Engineer: The target is the nitrogen fixation protein NifX, from Nostocales.
NifX sequence: MKVAFTTSDGTHIDTHFGVAKEIDVYEVTKDGFNFVETLTFEGDLEEATHEDKITPKMEAILDCKIVYVKAIGKPVGNKLIKQGITLVRAQEYDKIPDILHVLVQSLNGDAPPLLRKALSEENKELVYAYDEE
Starting nanobody: QVQLVESGGGLVQAGGSLRLSCAASGSISRILNMGWYRQAPGKQRELVAVIRRSGSTRYADSVEGRSTISSDNAKNTVYLQLSSLKPEDTAVYYCNAFAVVDASTNHVADYWGQGTQVTVSS

Predicted complex (target, then binder):
């Protein structure tokens, strides 16, 4: 399955979807994770232009099963969920390598209950990768 | 299969400077990012700086303005220049790499160095 992360440094999920300049994409299997690409986008155009910069960004990730973001506006988030994407709001302590390892474990049957449900069905709701205590 | 070797640590007086180096060797197809973390006694490991293969960087607030991360992608080597050193910068500094290790599958793994001690005396 393909998984995407909004990130400026390749380690932290640190950007709002609407202004993200980079999105890292991985392929996750039961055997591990493979790098697919870093998607690049023009930043700051949404405030300064009438062009819809969101539609091309959404189209670039339509083949992703799960998308991790720091934050996302409700209208855009709803559009992604309608496309069948599991949308996850990352916590400050989340690191991309750690999430990728958890996703591999989840595919091998060791998933937390909420993530297991998201991976086994089409998800139209926002899901966190890790529950907070 | 992949080894990270740090160098350049040591003892320095407050206000001084150090340059840390980390070379990655072994079966690496491509580095995606490299970085430096540090751990002081009794504290959690924390980010210092990270650099992407593209040259994009991120710094912790505690070192911003007095640190520079750079890379030599051809040598799979990352450098951290620290200046205006403070006693609070005393820690073990760890190199980290996130890398494609199999070109046919683009399989990725993360690696850590053994660490290099930096001690800043007042």
């Amino acid at each position: 399955m393909k998984v995407a992360f909004t990130t400026s440094d390749g380690t932290h999920i640190d950007t709002h979807f609407g202004v993200a300049k980079e999105i890292d994409v991985y392929e996750v299997t039961k055997d591990g994770f493979n790098f697919v690409e870093t998607l690049t986008f023009e930043g700051d155009l949404e405030e300064a232009t009438h062009e819809d910069k969101i539609t091309p960004k959404m189209e670039a990730i339509l083949d992703c099963k799960i998308v991790y973001v720091k934050a996302i506006g409700k209208p855009v988030g709803n559009k992604l969920i309608k496309q069948g994407i599991t949308l996850v709001r990352a916590q400050e302590y989340d690191k991309i390598p750690d999430i990728l390892h958890v996703l591999v474990q989840s595919l091998n049957g060791d998933a937390p209950p909420l993530l297991r449900k998201a991976l086994s069905e089409e998800n139209k709701e926002l899901v966190y990768a890790y529950d907070e205590e | 299969q992949v080894q990270l070797v740090e160098s350049g640590g040591g003892l320095v007086q407050a206000g001084g400077s150090l340059r840390l180096s980390c070379a990655a060797s072994g079966s690496i197809s491509r580095i995606l990012n490299m970085g430096w973390y540090r751990q002081a006694p009794g504290k959690q490991r924390e980010l210092v700086a990270v650099i992407r293969r593209s040259g994009s960087t991120r710094y912790a607030d505690s070192v911003e303005g007095r640190s520079t991360i750079s890379s030599d992608n051809a040598k799979n080597t990352v450098y951290l220049q620290l200046s205006s050193l403070k006693p609070e910068d005393t820690a073990v500094y760890y190199c980290n790499a996130f890398a494609v290790v199999d070109a046919s599958t683009n399989h990725v793994a993360d690696y850590w160095g053994q660490g290099t001690q930096v001690t800043v005396s007042s």
Everything we discuss, structures and binding outcomes alike, is computed, and none of it has been measured. Round one pairs R52N, in the nanobody's CDR2, with F98I, in its CDR3. Numbers simply count along each chain, not by an antibody scheme. What do the two old residues touch?

Analyst: The binder's R52 packs against the target's D9, forms salt bridges with E22 and D24, and hydrogen-bonds to T38. Its F98 sits among the target's Y26, F33, P97 and L100. With both replaced, predicted affinity decreases, so the starting design remains the incumbent. N52 keeps D9 and a hydrogen bond to E22 but has no salt bridge, while I98 reaches only T11 and P97. Losing a positive charge beside acids and an aromatic ring among greasy residues probably both matter, though the pair can't be separated.

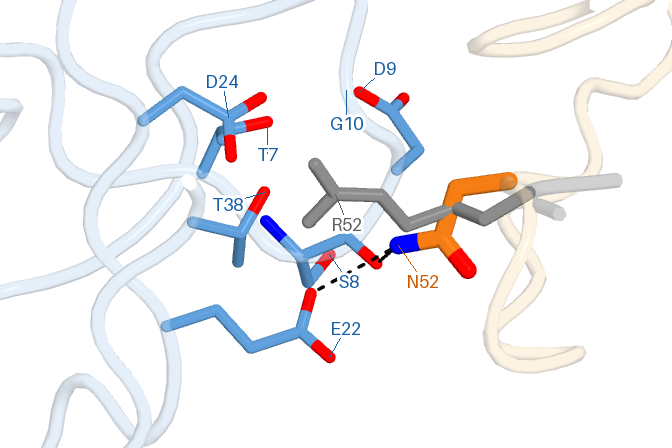
Close-up of R52N near the target's D9, E22, D24 and T38, with the old side chain in gray, the new one in orange and the target's residues in blue. Each close-up shows one of several predicted models, with close polar atoms joined by dashes; some don't hold up in repeat predictions, and the text doesn't count them.

Engineer: Round two also has two mutations: R58Y in CDR2 and N106G in CDR3. What is there beforehand?

Analyst: The binder's R58 packs on the target's D9 and makes salt bridges with D9 and D14. N106 bonds to F35 twice, backbone to backbone and from its side chain to F35's backbone. The change is predicted to impair binding, and the incumbent stays. Y58 packs on D9 and H12 without any salt bridge; G106 keeps only the backbone pairing. Glycine has no side chain to make the second bond, which may contribute, but the round doesn't say which mutation costs more.

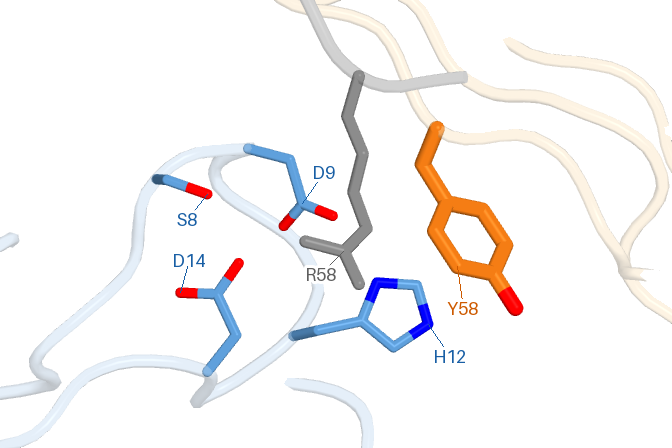
Close-up of R58Y beside the target's D9, H12 and D14.

Engineer: Next comes a single mutation, D110E, near the end of CDR3. D110 hydrogen-bonds to the target's H101. The charge stays and the side chain grows by one carbon. What happens?

Analyst: Computed binding goes up, and the D110E design becomes the incumbent. In this model E110 packs on the target's P97 and no longer bonds to H101. It also lies near D98, a like charge that should not help. Elsewhere, the binder's Y37 now packs on K95. The longer side chain's reach to P97 is a possible reason, but the contacts are mixed and don't settle it.

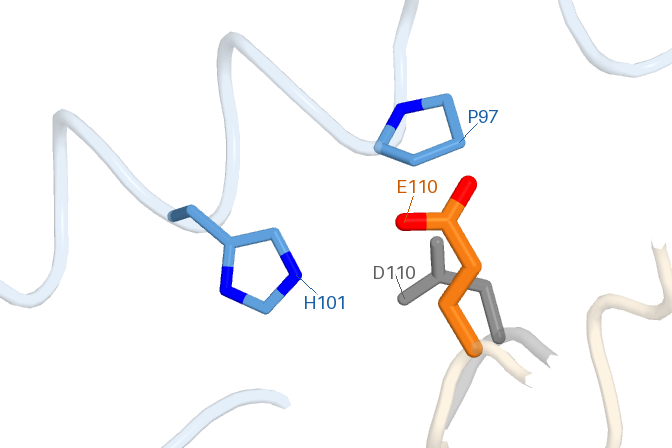
Close-up of D110E with the target's P97 and H101.

Engineer: Round four joins L32I in CDR1 to R52S in CDR2. L32 packs on the target's F35, and R52 still holds D9, E22 and D24. How does the pair do?

Analyst: Predicted affinity decreases sharply, and the incumbent is unchanged. The model finds no arrangement it can trust, so there are no new contacts to read. Serine is short and uncharged, so it can't replace arginine's salt bridges, which is a likely part of the loss. The share due to L32I is unknown.

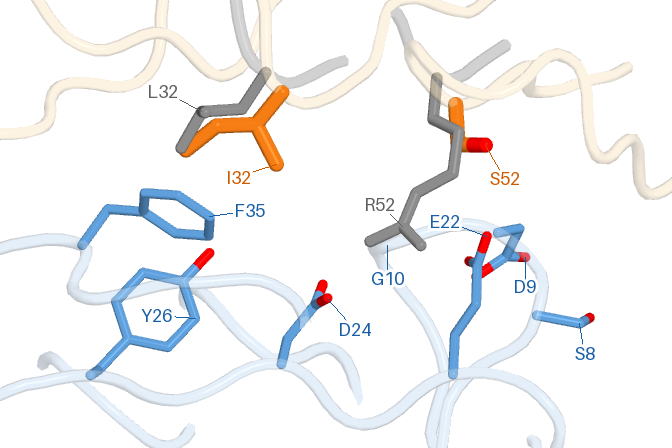
Close-up of R52S and L32I, with the target's D9, E22, D24 and F35 among the residues drawn.

Engineer: Now R52M with S54T, both in CDR2. Methionine is long like arginine, but neutral. What about S54?

Analyst: S54 only grazes the target's E22, whereas R52 has the packing on D9 and the salt bridges to E22 and D24. Together, the mutations are predicted to impair binding severely, and the incumbent holds. Again no reliable placement emerges. Methionine keeps much of the length but none of the charge, so the missing charge is a reasonable suspect, with S54T not excluded.

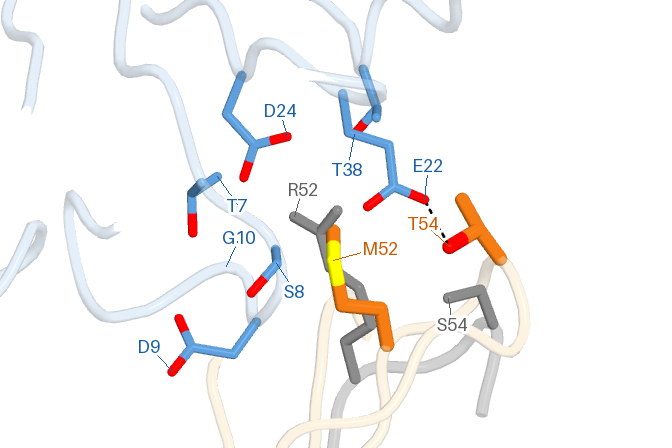
Close-up of R52M and S54T near the target's D9, E22, D24 and T38.

Engineer: Round six takes R58T in CDR2 and V108L in CDR3. Where do those two stand in the incumbent?

Analyst: R58 packs on the target's D9 and H12, with salt bridges to D9 and D14. V108 pairs backbone to backbone with F33, and its side chain lies against F33, N34 and F35. The modelled interaction gets far weaker, and the incumbent stays. The new complex can't be placed with confidence. Threonine is too short and neutral to stand in for arginine's contacts, and leucine is bulkier than valine in a closely packed spot; either could be responsible.

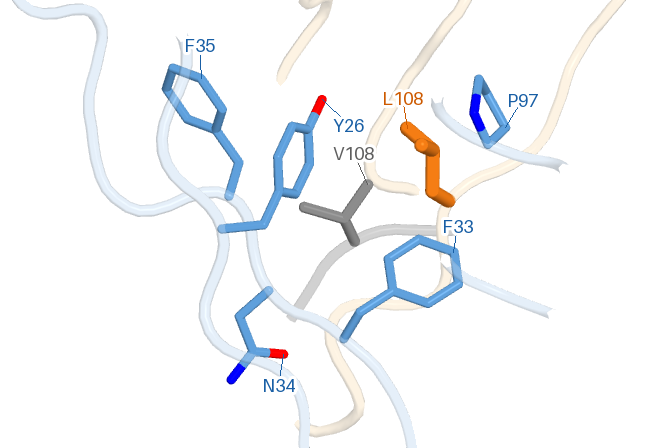
Close-up of V108L with the target's Y26, F33, N34, F35 and P97.

Engineer: L32I returns, this time with F98V. L32 touches F35, and F98 touches Y26, F33, P97 and L100, all on the target. What is the result?

Analyst: Computed binding goes down by a wide margin, leaving the incumbent in place. Here the model does give contacts. I32 still packs on F35, but V98 makes only slight contact with T11, Y26 and P97. The binder gains a salt bridge from E110 to K95 and extra packing by R52 on E22 and V108 on Y26, while Y37 loses K95. Valine is much smaller than phenylalanine, so poor filling at 98 is the likelier explanation, though L32I may add to it.

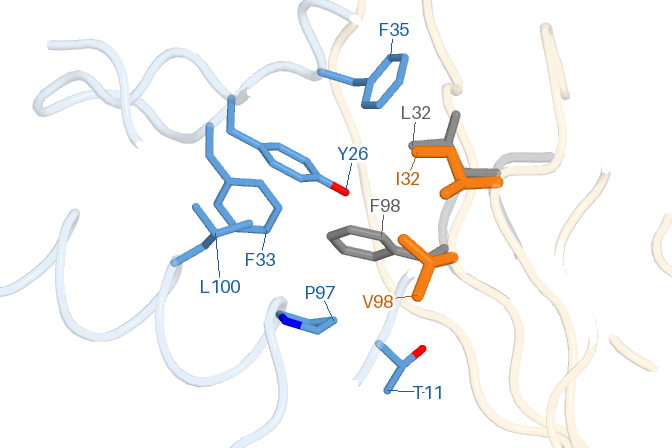
Close-up of F98V and L32I among the target's T11, Y26, F33, F35, P97 and L100.

Engineer: Round eight changes position 32 alone, with L32M. The old leucine packs on the target's F35. Does methionine serve as well?

Analyst: Not by this prediction: the modelled interaction gets weaker, and leucine stays in the incumbent. Yet M32 packs on both Y26 and F35, R58 gains a hydrogen bond to H12, and E110 a salt bridge to K95. The one listed loss is V108's packing on N34. These contacts don't account for the result. Methionine's greater flexibility might carry a cost, but that is only a guess.

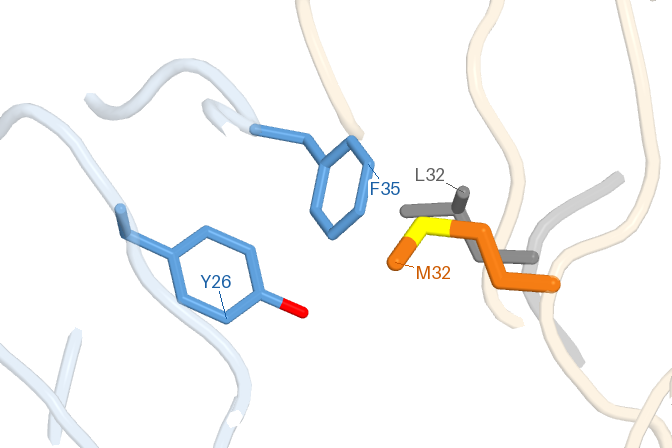
Close-up of L32M with the target's Y26 and F35.

Engineer: Then N33T in CDR1 and H107L in CDR3, together. What do N33 and H107 contribute?

Analyst: N33's side chain hydrogen-bonds to the backbone of the target's G10. H107 has only light contact with D31, G32, F33 and N34. The pair is predicted to improve binding, so both mutations are carried forward in a new incumbent. T33 packs on G10 without the hydrogen bond, and L107 lightly touches F33 and N34. Both replacements are less polar, which may suit these surfaces, but the gain belongs to the pair.

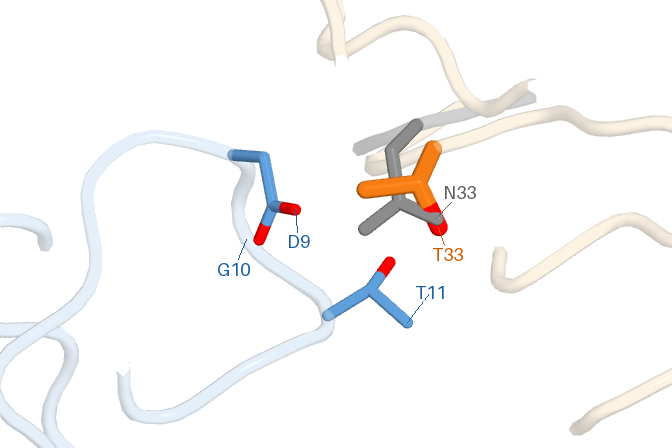
Close-up of N33T with the target's D9, G10 and T11.

Engineer: Round ten is R53H, in CDR2. Does R53 reach the target at all?

Analyst: It has no lasting contact. Predicted affinity barely moves, and the incumbent stays. H53 has no steady contact either. Further off, L32 adds packing on the target's Y26 while E110 loses P97. A side chain that doesn't engage the target would be expected to have little influence, whichever residue it is.

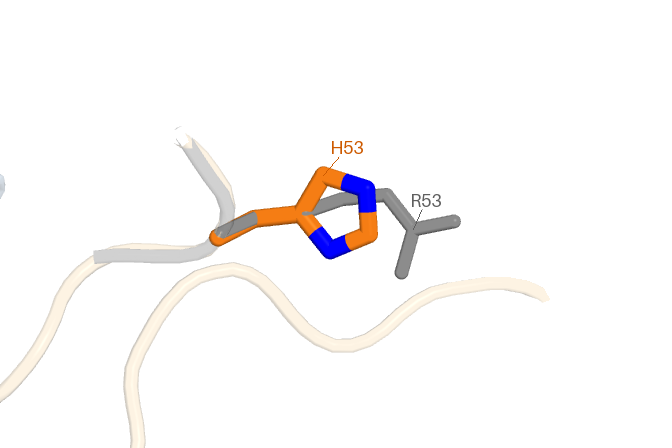
Close-up of R53H, with no target residue close enough to be drawn.

Engineer: Next, R58H in CDR2 with V100I in CDR3. In the incumbent, R58 packs on the target's D9 and H12 and has salt bridges to D14 and E92. V100 just brushes F35. What do the predictions say?

Analyst: Computed binding goes up, and the incumbent now includes R58H and V100I. H58 keeps D9 and H12 but gives up the salt bridges. I100 packs properly on F35, and the binder's L47 picks up K95, while E110 loses P97. Isoleucine's extra carbon offers more greasy surface to F35, a plausible source of some of the gain. How much comes from histidine is unresolved.

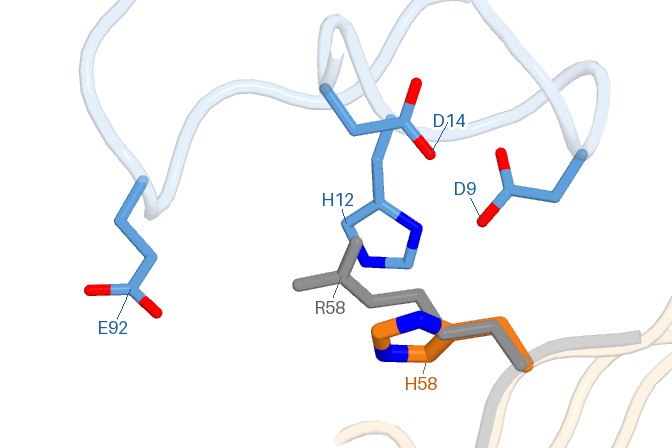
Close-up of R58H near the target's D9, H12, D14 and E92.

Engineer: S56R, also in CDR2, comes alone. S56 makes only passing contact with the target's S8. What does the larger, charged side chain do?

Analyst: Computed binding is about level, so S56 remains in the incumbent. R56 packs on S8 and D9, a visible increase in contact, and its charge is opposite to D9's. No salt bridge appears, however, and the added contact may be too weak or too exposed to count for much.

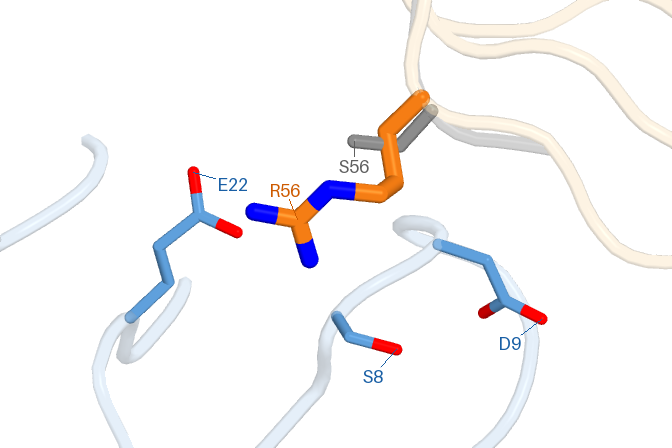
Close-up of S56R with the target's S8, D9 and E22.

Engineer: Round thirteen goes back to position 33, with T33V. T33 packs on the target's G10. Valine is similar in size but lacks the hydroxyl.

Analyst: The modelled interaction is essentially unchanged, and the incumbent keeps threonine. V33 still packs on G10, although V50 loses its packing on T11. The hydroxyl at 33 therefore seems to matter little, which fits a site where the side chain mainly offers a small surface to G10.

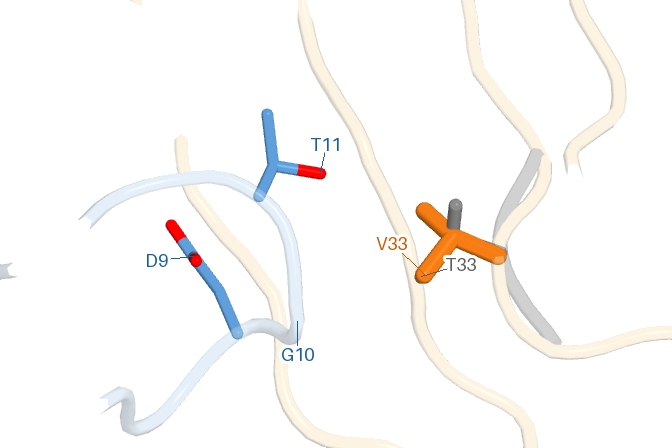
Close-up of T33V with the target's D9, G10 and T11.

Engineer: Now S54T and H58Y, both in CDR2. S54 has no steady contact in this incumbent, and H58 packs on the target's D9 and H12. Does tyrosine change the picture?

Analyst: Hardly: predicted affinity holds steady, and the incumbent stays. T54 is still out of steady contact, and Y58 packs on the same D9 and H12. The only listed loss is V50's packing on T11. Both histidine and tyrosine are aromatic, so they may fill this place in a similar way.

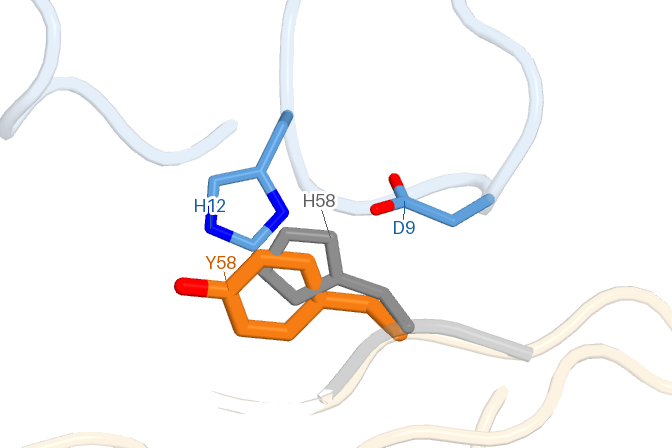
Close-up of H58Y against the target's D9 and H12.

Engineer: F98L and T105P come next, both in CDR3. F98 sits against the target's Y26, F33, P97 and L100, and T105's backbone hydrogen-bonds to N34. How does the combination fare?

Analyst: It is predicted to impair binding heavily, and the incumbent is kept. No dependable pose comes out of the model. Leucine lacks phenylalanine's ring, and proline is rigid and has no backbone N–H, so it could disturb the loop and its bonding. Both are plausible causes, and they aren't separated.

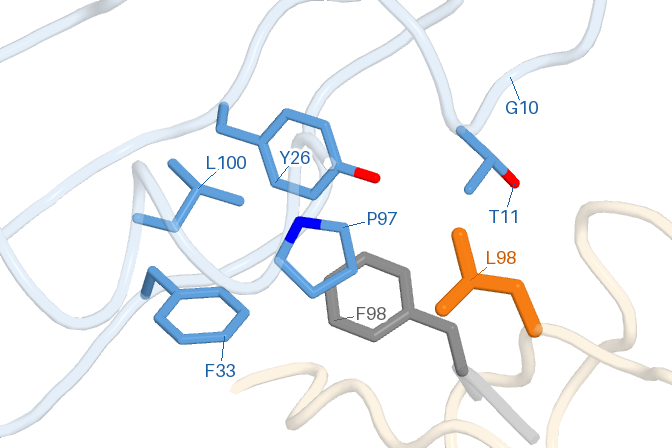
Close-up of F98L with the target's T11, Y26, F33, P97 and L100 among the residues drawn.

Engineer: R53H and S56R now appear together. R53 has no steady contact, and S56 only skims the target's S8. Do they add up to anything?

Analyst: Predicted affinity stays about where it is, as it does for each one alone, and the incumbent remains. H53 is still clear of the target, while R56 again packs on S8 and D9. This edge of CDR2 appears tolerant, probably because little there bears on the main contacts.

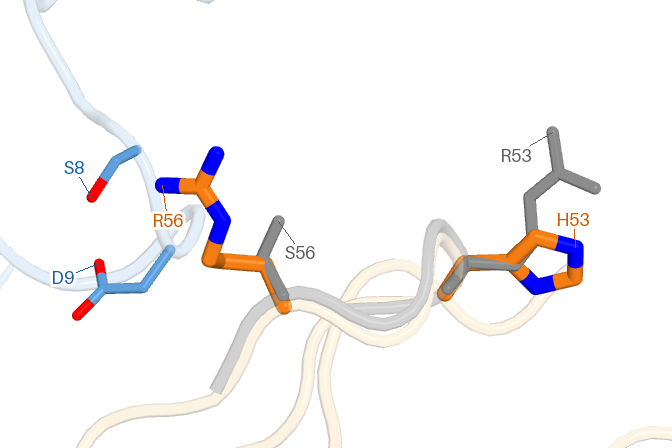
Close-up of S56R and R53H with the target's S8 and D9.

Engineer: And H58K in CDR2 with E110D in CDR3? H58 packs on the target's D9 and H12; E110 bonds to H101 and lies near D98.

Analyst: The modelled interaction gets weaker, so the incumbent stands. K58 packs on D9 and gains a salt bridge to D14, but loses H12. D110 keeps H101 and packs on P97. L47 moves from K95 to H12, and V50 loses T11. Lysine has no aromatic ring to set against H12, which may matter more than the new charge pair, but the shorter acid at 110 may also contribute.

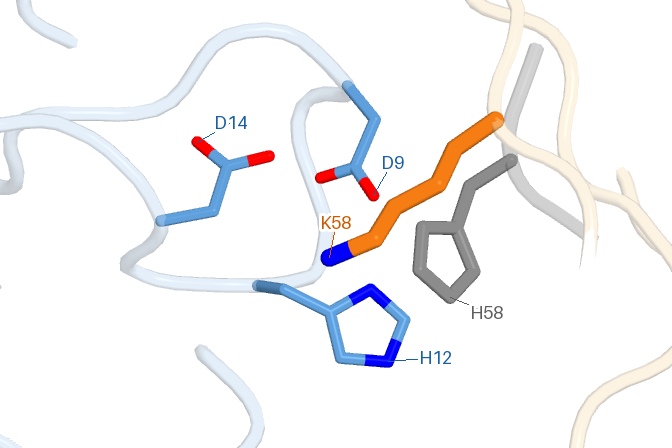
Close-up of H58K with the target's D9, H12 and D14.

Engineer: Which design comes out best overall?

Analyst: The incumbent from R58H and V100I, which also carries D110E, N33T and H107L. Its predicted affinity is far better than the starting design's.
Best design: QVQLVESGGGLVQAGGSLRLSCAASGSISRILTMGWYRQAPGKQRELVAVIRRSGSTHYADSVEGRSTISSDNAKNTVYLQLSSLKPEDTAVYYCNAFAIVDASTNLVAEYWGQGTQVTVSS

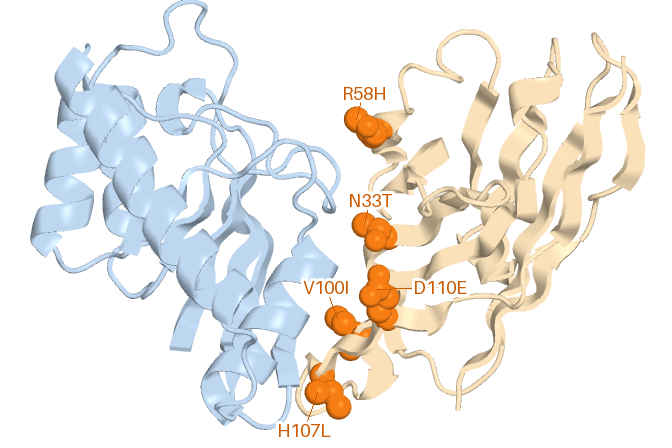
The whole final complex, with the target in pale blue, the binder in pale orange and the side chains that differ from the start as orange spheres.

Engineer: So what does this target want from a binder?

Analyst: The predictions favor a CDR3 that pairs with the target's F33–F35 strand through the backbones of T105, N106 and V108. F98 fills the greasy site formed by Y26, F33, P97 and L100. Isoleucine, valine and leucine all do worse there, always alongside another mutation, so a large aromatic is the safer choice. Isoleucine at 100 adds packing on F35, and leucine at 107 looks acceptable, though both arrive in pairs.

In CDR2, position 52 favors arginine, facing the target's acids D9, E22 and D24. Asparagine, serine and methionine all lose, again in combinations. Position 58 seems to suit an aromatic side chain against D9 and H12: histidine and tyrosine are about equal in the later design, while lysine does worse in company with E110D. Positions 53 and 56 are forgiving.

In CDR1, leucine at 32 is favored over methionine in a direct comparison, for reasons the contacts don't show. Position 33 accepts a small side chain, threonine or valine, against G10. At 110, glutamate beats aspartate when changed alone, despite D98 nearby.

What the predictions advise against is removing the charge at 52, shrinking the ring at 98, or risking proline at 105 or a bulkier residue at 108, with those last two warnings resting on paired mutations only.